Engineer: A methionine sits at the heart of this site, its flexible, oily side chain facing the binder's second helix. It belongs to the target, a DUF6455 domain-containing protein from Hyphomicrobiales.

The target sequence is: MGISAMMTRIAAKSDLIEQMMTTLEVRDRFADLPAGGEVLRNAMLRCMSCGKPDACSVWLADHGSAEEAPDFCRNHDLFARLREHSQGCAD

The starting minibinder, our first baseline, is: SPAEPLQRYQRRLRKAMQGGTPWTLLWVEALAEATLELLKDAGYPYDDFERFVQEIKAYRKKKKKKKKKKQ

A model of the two together, with the target as the first chain:
Amino acid sequence: MGISAMMTRIAAKSDLIEQMMTTLEVRDRFADLPAGGEVLRNAMLRCMSCGKPDACSVWLADHGSAEEAPDFCRNHDLFARLREHSQGCAD
Amino acid sequence: SPAEPLQRYQRRLRKAMQGGTPWTLLWVEALAEATLELLKDAGYPYDDFERFVQEIKAYRKKKKKKKKKKQ
């Protein structure tokens, strides 16, 4: 893969994961985590290795908000844990 | 040139840092670190980008100290 194609792929994947975190309302949770930067980096790497960007894009277009990531998302369990932490703080 | 797409990417990230919230700075650092790993895995020259990653980390540390003093 050439460097130009790599940068394009990275940009596209970063847009998808940011949209996913927004849809799941977990975006701001990373700044509150003690190792949030490492957690976020690893989440990005999982997304960049994901082979289903088209399915992800379609799912995001169909969901303005959601409680759970789609089953194919490699960050499904991470996002579920982040939502539990966020929701568990509310009475 | 072959280095131009990476240099353009660096300029975009640097611009985002200048006006960034704590979340934006965390995002840029994580994204740059992930990019560095991908460059290494692909065998692309990464020395200049690795220095950029260190620049991002230093900037975030500096912003943390400055914000703490204001409180």
């Amino acid at each position: 893969m050439g460097i130009s194609a790599m940068m394009t792929r990275i940009a596209a994947k970063s847009d998808l994961i940011e949209q996913m975190m927004t849809t799941l309302e977990v975006r701001d949770r990373f700044a509150d985590l003690p190792a949030g930067g490492e957690v976020l980096r690893n989440a990005m790497l999982r997304c960049m290795s994901c082979g289903k960007p088209d399915a992800c894009s379609v799912w995001l277009a169909d969901h303005g908000s959601a409680e759970e990531a789609p089953d194919f998302c490699r960050n499904h369990d991470l996002f579920a844990r982040l939502r539990e932490h966020s929701q568990g703080c509310a009475d | 040139s072959p280095a131009e797409p990476l240099q353009r990417y660096q300029r975009r990230l640097r611009k985002a840092m200048q006006g960034g919230t704590p979340w934006t700075l965390l995002w840029v650092e994580a994204l740059a670190e992930a990019t560095l790993e991908l460059l290494k895995d692909a065998g692309y020259p990464y020395d200049d980008f690795e220095r950029f990653v260190q620049e991002i980390k230093a900037y975030r540390k500096k912003k943390k100290k400055k914000k703490k003093k204001k409180q």

Analyst: That is the target's M44. Every structure and outcome here reflects how a computer model sees the interface, with nothing measured at the bench.

Engineer: The first mutant combines L6R, W27I and E33Y. The binder's L6 touches the target's M7, E33 its R41, and W27 its S14, E18, M21, L40 and M44. Does this reduce predicted affinity?

Analyst: Yes, sharply. The model finds no reliable placement for the binder, so there are no contacts to explain the loss or single out a substitution.

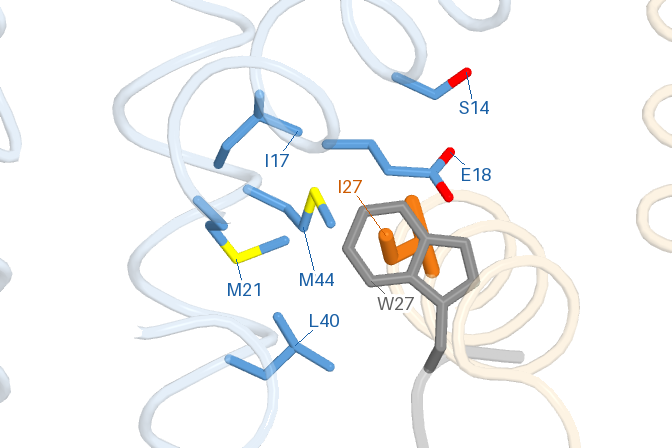
W27I, with the old side chain gray, the new one orange, and target residues including E18, M21 and M44 blue. These views use one predicted model apiece and draw its polar contacts as dashes; the text goes by what most predictions agree on, which may be fewer bonds.

Engineer: Next come A30L, L38M and L39F. On the target, A30 meets L40, R41 and M44; L38 meets I10, L45 and M48; L39 grazes I3, M6 and M7. Is predicted binding enhanced?

Analyst: No, it is greatly reduced. L30 keeps its partners and F39 sits more firmly, but M38 gives up the target's L45 and M48. Neighboring binder residues lose contacts too, so the added bulk may displace the helix.

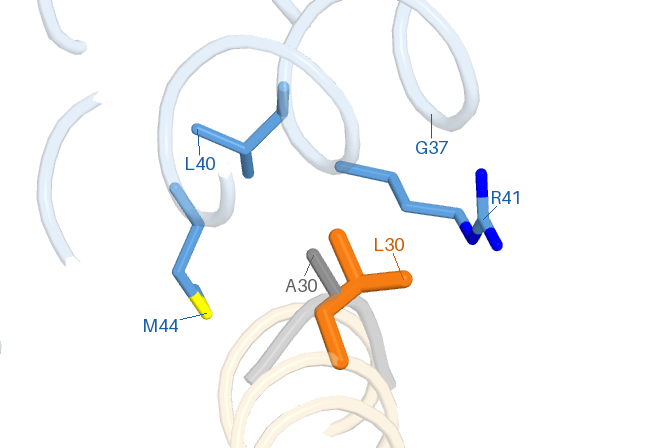
A30L beside the target's L40, R41 and M44.

Engineer: Would L26T with A30M bind better or worse? L26 rests against the target's F30, G36 and G37, and A30 against its L40, R41 and M44.

Analyst: Far worse, by prediction. T26 reaches only the target's A31, while M30 shifts toward its F30, G36 and G37. The binder's W27 loses the target's S14 and M44. Perhaps position 30 has little spare room, though shortening L26 could also hurt.

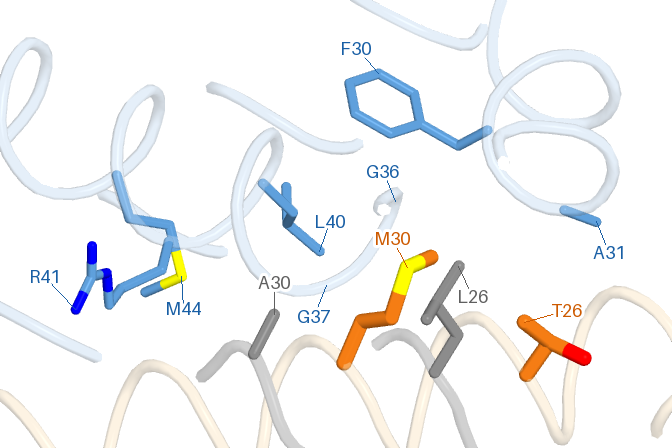
A30M and L26T near the target's F30, G37 and L40.

Engineer: Take Y9T, V28I and E37I. Y9 touches the target's M7 and I10, E37 its L45, and V28 nothing consistently. Does affinity fall?

Analyst: No, predicted affinity rises, and all three substitutions enter the baseline. T9 keeps the target's M7, I28 stays clear, and I37 keeps its L45. The binder's P5 and T35 also pick up M7. Isoleucine plausibly suits a leucine neighbor better than charged glutamate does, but the credit can't be divided.

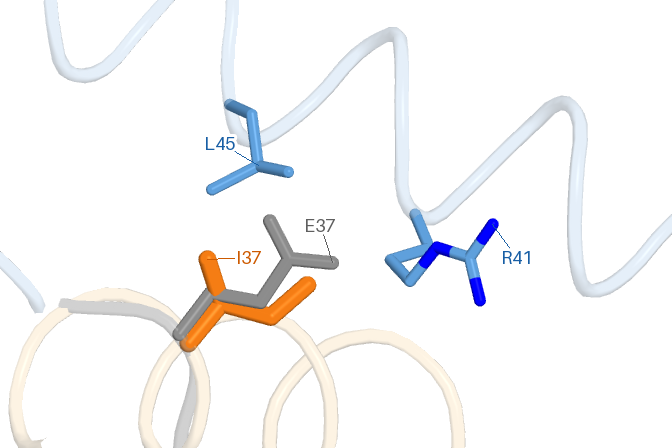
E37I beside the target's R41 and L45.

Engineer: Do L31V and L38Y enhance binding? L31 lies against the target's S14 and M44, and L38 against its I10, L45 and M48.

Analyst: No, predicted binding drops steeply. The shorter V31 loses the target's S14. Y38 hydrogen-bonds to the backbone of its M48 but lets go of L45. That bond apparently can't replace the fit of the leucines.

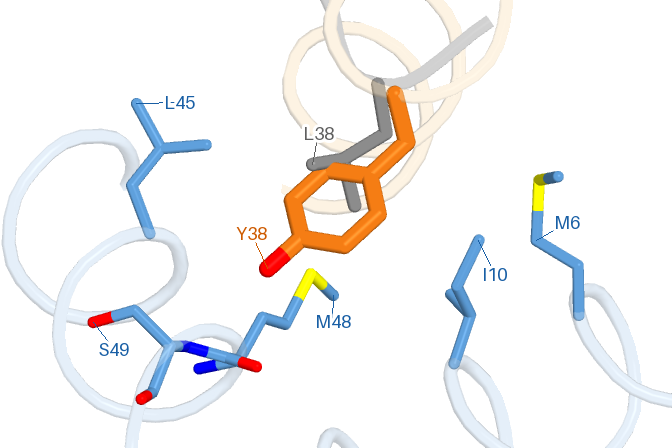
L38Y among the target's I10, L45 and M48.

Engineer: Better or worse with L31M and E33Q? L31 bridges the target's S14 and M44, and E33 now forms a salt bridge with its R41.

Analyst: Worse, the model predicts. M31 also loses the target's S14, and neutral Q33 touches R41 without the charge pairing. Either could account for the decline.

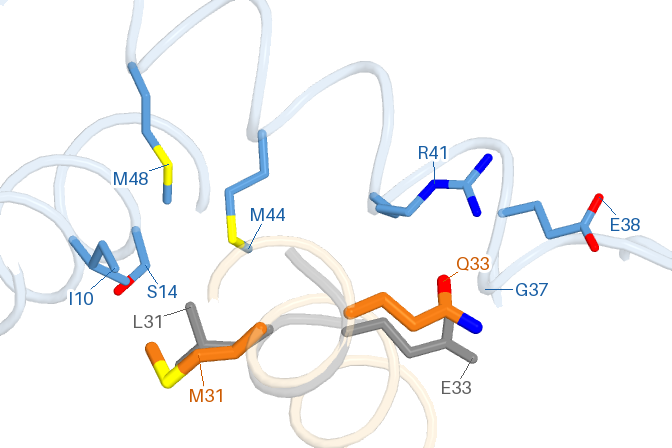
L31M and E33Q with the target's S14, R41 and M44.

Engineer: Do T21S and I37L lower affinity? T21 is in a binder loop with no lasting target contact, and I37 touches the target's L45.

Analyst: No, predicted affinity holds steady, and the baseline stays. S21 remains clear, and L37 only brushes the target's R41 and L45. Close packing there seems dispensable.

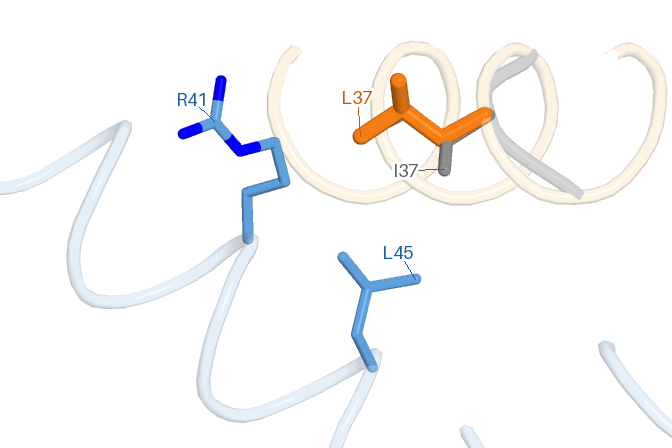
I37L near the target's R41 and L45.

Engineer: What about W23E and W27H? W23 covers the target's M21, R27, F30 and L40, and W27 its S14, I17, E18, M21, L40 and M44. Is binding enhanced?

Analyst: Yes, binding is predicted to improve, and both join the baseline. E23 touches only the target's D28. H27 still meets the target's M21 and L40, and hydrogen-bonds to its E18 and the backbone of its R27. Satisfying those polar groups may outweigh the lost oily surface, though neither substitution is isolated. The binder's E33 loses its salt bridge, so that pairing looks optional.

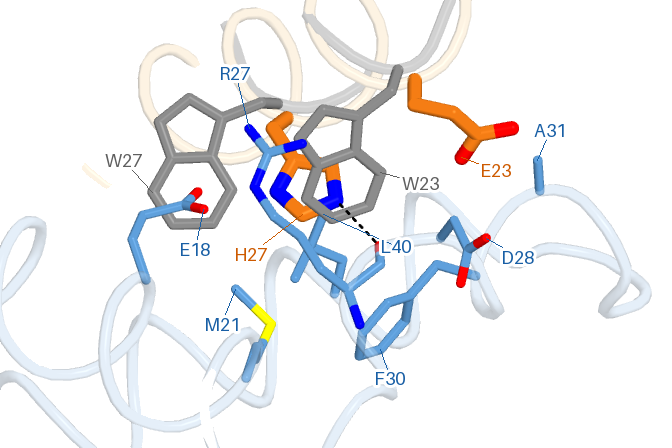
W27H and W23E with the target's E18, M21, R27 and D28.

Engineer: Now H27Y, L31G and T35L. H27 has those hydrogen bonds, L31 meets the target's S14 and M44, and T35 its M7. Better or worse?

Analyst: The prediction is far worse. Y27 keeps the backbone bond but loses the target's E18, G31 scarcely reaches its M44, and L35 retains its M7. Glycine removes packing and tends to loosen helices, which may compound the lost hydrogen bond.

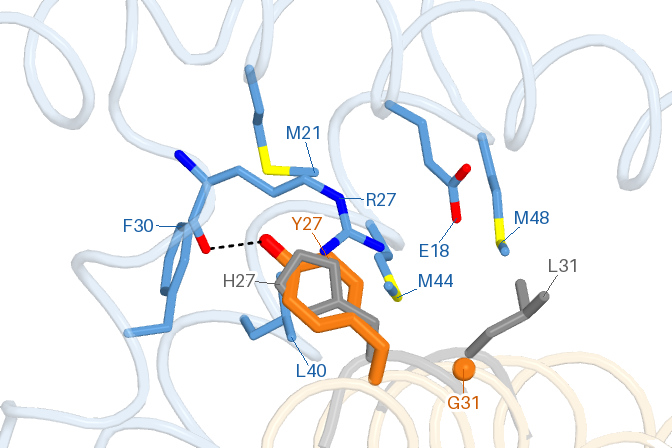
H27Y and L31G near the target's E18, R27 and M44.

Engineer: Do A30E and Y44F reduce affinity? A30 faces the target's L40, R41 and M44, while Y44, in a binder loop, touches its I3.

Analyst: Yes, predicted affinity plunges, and the model can't settle on a bound arrangement. With no contacts to read, I can only suspect that a larger, charged side chain fits poorly in alanine's space.

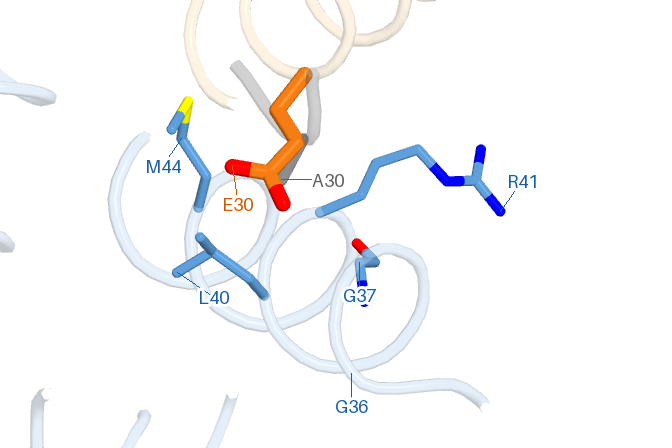
A30E beside the target's L40, R41 and M44.

Engineer: Do A34V and T35I enhance binding? A34 touches the target's L45 and M48, and T35 its M7.

Analyst: No, predicted binding is essentially unaltered, so neither is kept. V34 adds the target's R41 and M44, and I35 its I10, but the binder's L38 loses the target's L45. Gains and losses may cancel.

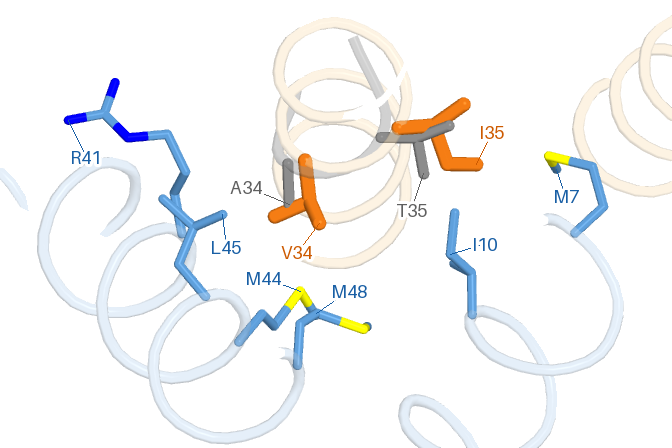
A34V and T35I with the target's M7, I10, M44 and L45.

Engineer: How would T24I with L38P compare? T24 skims the target's R27, and L38 nestles among its I10, L45 and M48.

Analyst: Worse than the baseline, as modelled. I24 has no stable partner, and P38 only grazes the target's M6 and L45. Proline lacks leucine's reach and disrupts helical hydrogen bonding, making it the likelier cause.

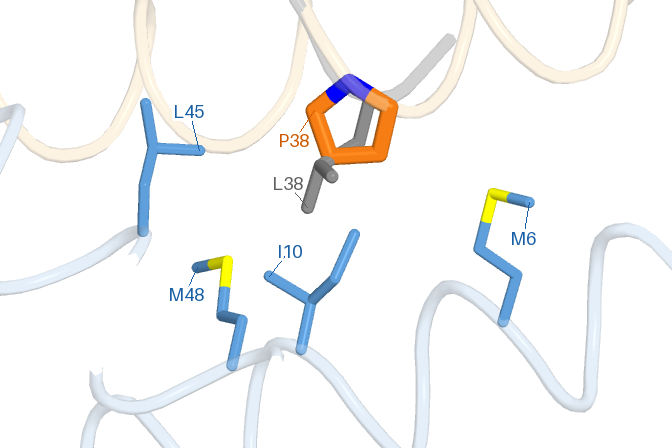
L38P near the target's M6, I10, L45 and M48.

Engineer: Does Y44F with D47K cost affinity? Y44 touches the target's I3, and D47, on the binder's third helix, has no regular partner.

Analyst: No, predicted affinity is steady. F44 meets the target's G2, I3 and M6, while K47 stays away. The tyrosine hydroxyl seems unnecessary, which points to A30E in the earlier collapse.

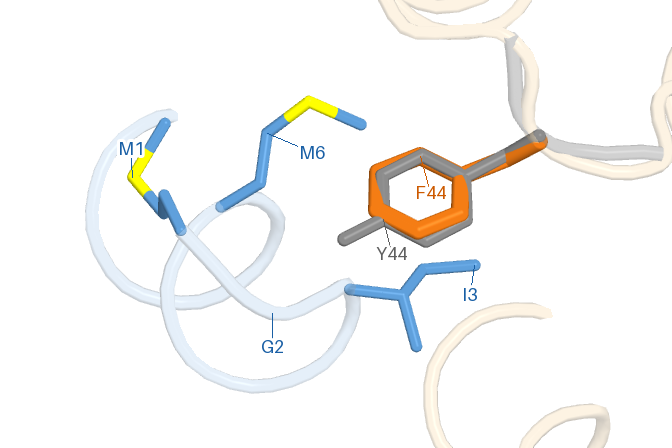
Y44F with the target's G2, I3 and M6.

Engineer: And Y44F with A16R and K57R? Of the old residues, only Y44 reliably touches the target, at I3. Is binding enhanced?

Analyst: No, the prediction is about level, so the baseline stands. F44 repeats its contacts, and R57 makes none that last. R16 approaches the target's similarly charged R27 without evident cost.

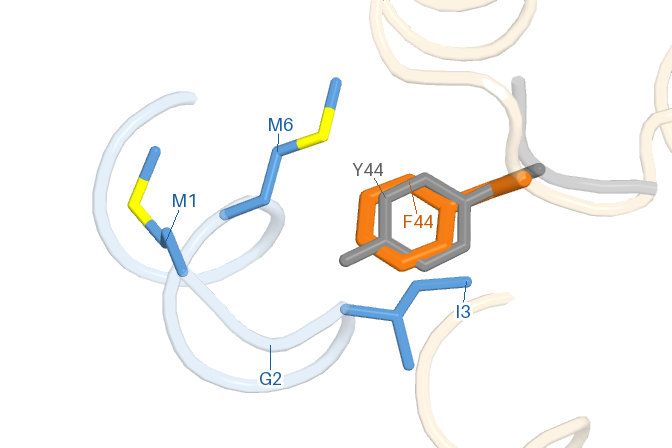
Y44F beside the target's M1, G2, I3 and M6.

Engineer: Better or worse with P2D and T9I? P2 glances off the target's I3, and T9 rests on its M7.

Analyst: Predicted binding is worse. D2 settles against the target's I3, while I9 has only a faint hold on M7. A charge beside an oily residue or the looser M7 contact could be responsible.

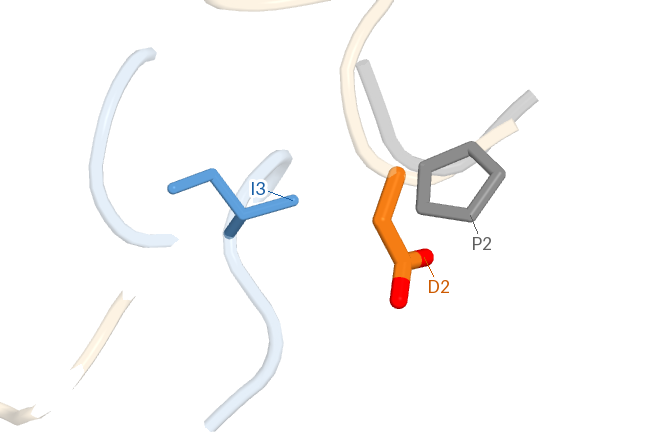
P2D next to the target's I3.

Engineer: Do T9L and H27W reduce affinity? T9 touches the target's M7, and H27 bonds to its E18 and R27 backbone.

Analyst: Yes, predicted affinity decreases. L9 keeps the target's M7. The restored tryptophan spreads from the target's I17 to its M44 but makes neither hydrogen bond. That supports a polar residue at 27, although both mutants enlarging T9 also decline.

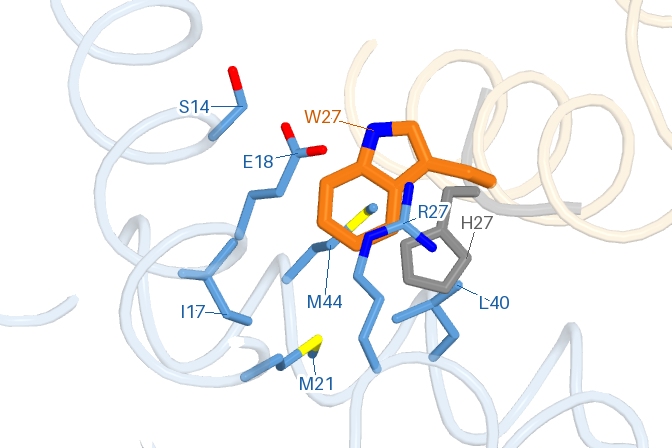
H27W among the target's I17, E18, M21 and M44.

Engineer: Do L6I and H27Q enhance binding? L6 touches the target's I3 and M7, and H27 lies on its M21 and L40 while bonding to E18 and R27.

Analyst: No, predicted binding hardly moves, and neither is kept. I6 retains only the target's I3. Q27 keeps its M21 and L40 and hydrogen-bonds to its R27, as the binder's T24 now does. The bond to E18 therefore seems replaceable by other polar contacts.

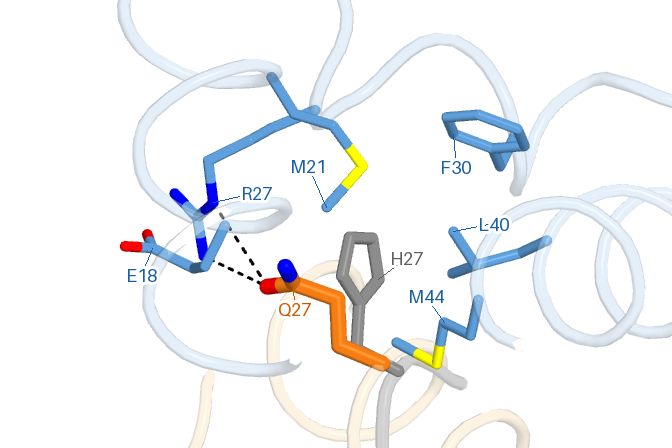
H27Q with the target's E18, M21, R27 and L40.

Engineer: Consider P5I, T35I and K40E. P5 meets the target's S4 and M7, T35 its M7, and the binder's K40 nothing steadily. Better or worse?

Analyst: Worse, according to the prediction. I5 keeps its partners, I35 adds the target's I10, and E40 stays clear, so the contacts don't explain it. T35I appeared earlier in a neutral mutant, which tentatively implicates the other two.

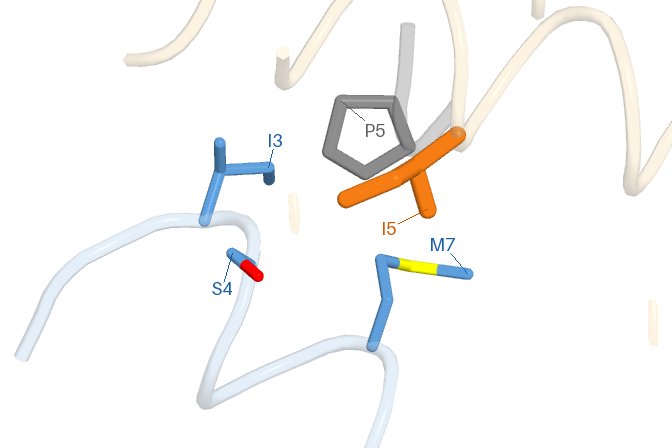
P5I beside the target's I3, S4 and M7.

Engineer: Do P5F and L38P reduce affinity? P5 touches the target's S4 and M7, and L38 its I10, L45 and M48.

Analyst: Yes, the predicted loss is large. F5 trades the target's S4 for A11, and P38 keeps only its I10. The binder's T9 and T35 both lose the target's M7. The bulky ring may disturb that patch, on top of proline's likely damage to the helix.

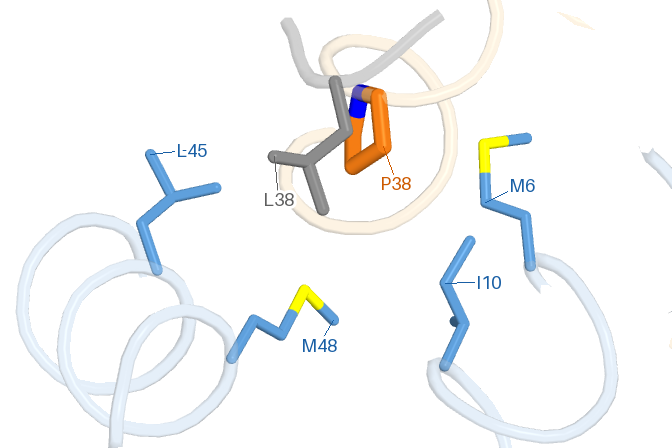
L38P with the target's I10, L45 and M48.

Engineer: Which design comes out best overall?

Analyst: The one carrying Y9T, W23E, W27H, V28I and E37I, with a confidently modelled interface and better predicted binding than the start.

Its sequence is: SPAEPLQRTQRRLRKAMQGGTPETLLHIEALAEATLILLKDAGYPYDDFERFVQEIKAYRKKKKKKKKKKQ

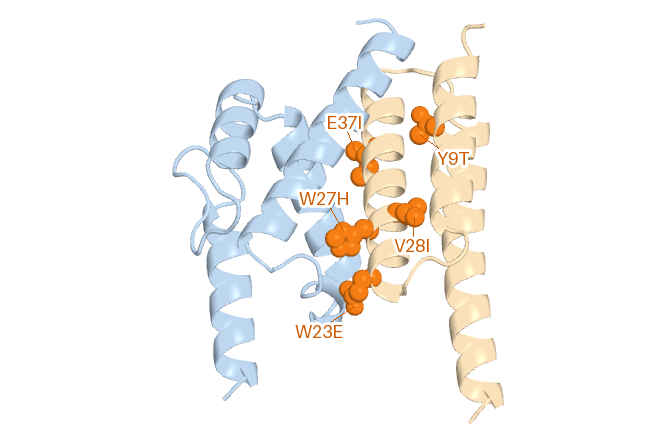
The final complex, with the target pale blue, the binder pale orange, and side chains that differ from the start as orange spheres.

Engineer: So what does this target want from a binder?

Analyst: The predictions favor a closely fitted second helix, though every mutant combines substitutions, so individual preferences are inferred. They favor small alanine at binder position 30, against the target's L40, R41 and M44. Beside it they favor leucines: at 26 by the target's F30, at 31 across its S14 and M44, and at 38 among its I10, L45 and M48.

Position 27 appears to want a moderately sized hydrogen-bonding residue, histidine or glutamine, near the target's E18 and R27. The best design pairs that with glutamate at 23, and keeps proline at 5 and threonine at 9 against the target's M7. There is latitude for alanine or valine at 34, isoleucine or leucine at 37, and either tyrosine or phenylalanine at 44.

The predictions disfavor bulk or charge at 30, large aromatics at 27, glycine or proline within that helix, and the replacements seen for L31 and L38. Extra hydrophobic contact alone is no guide here, and fit appears to matter more.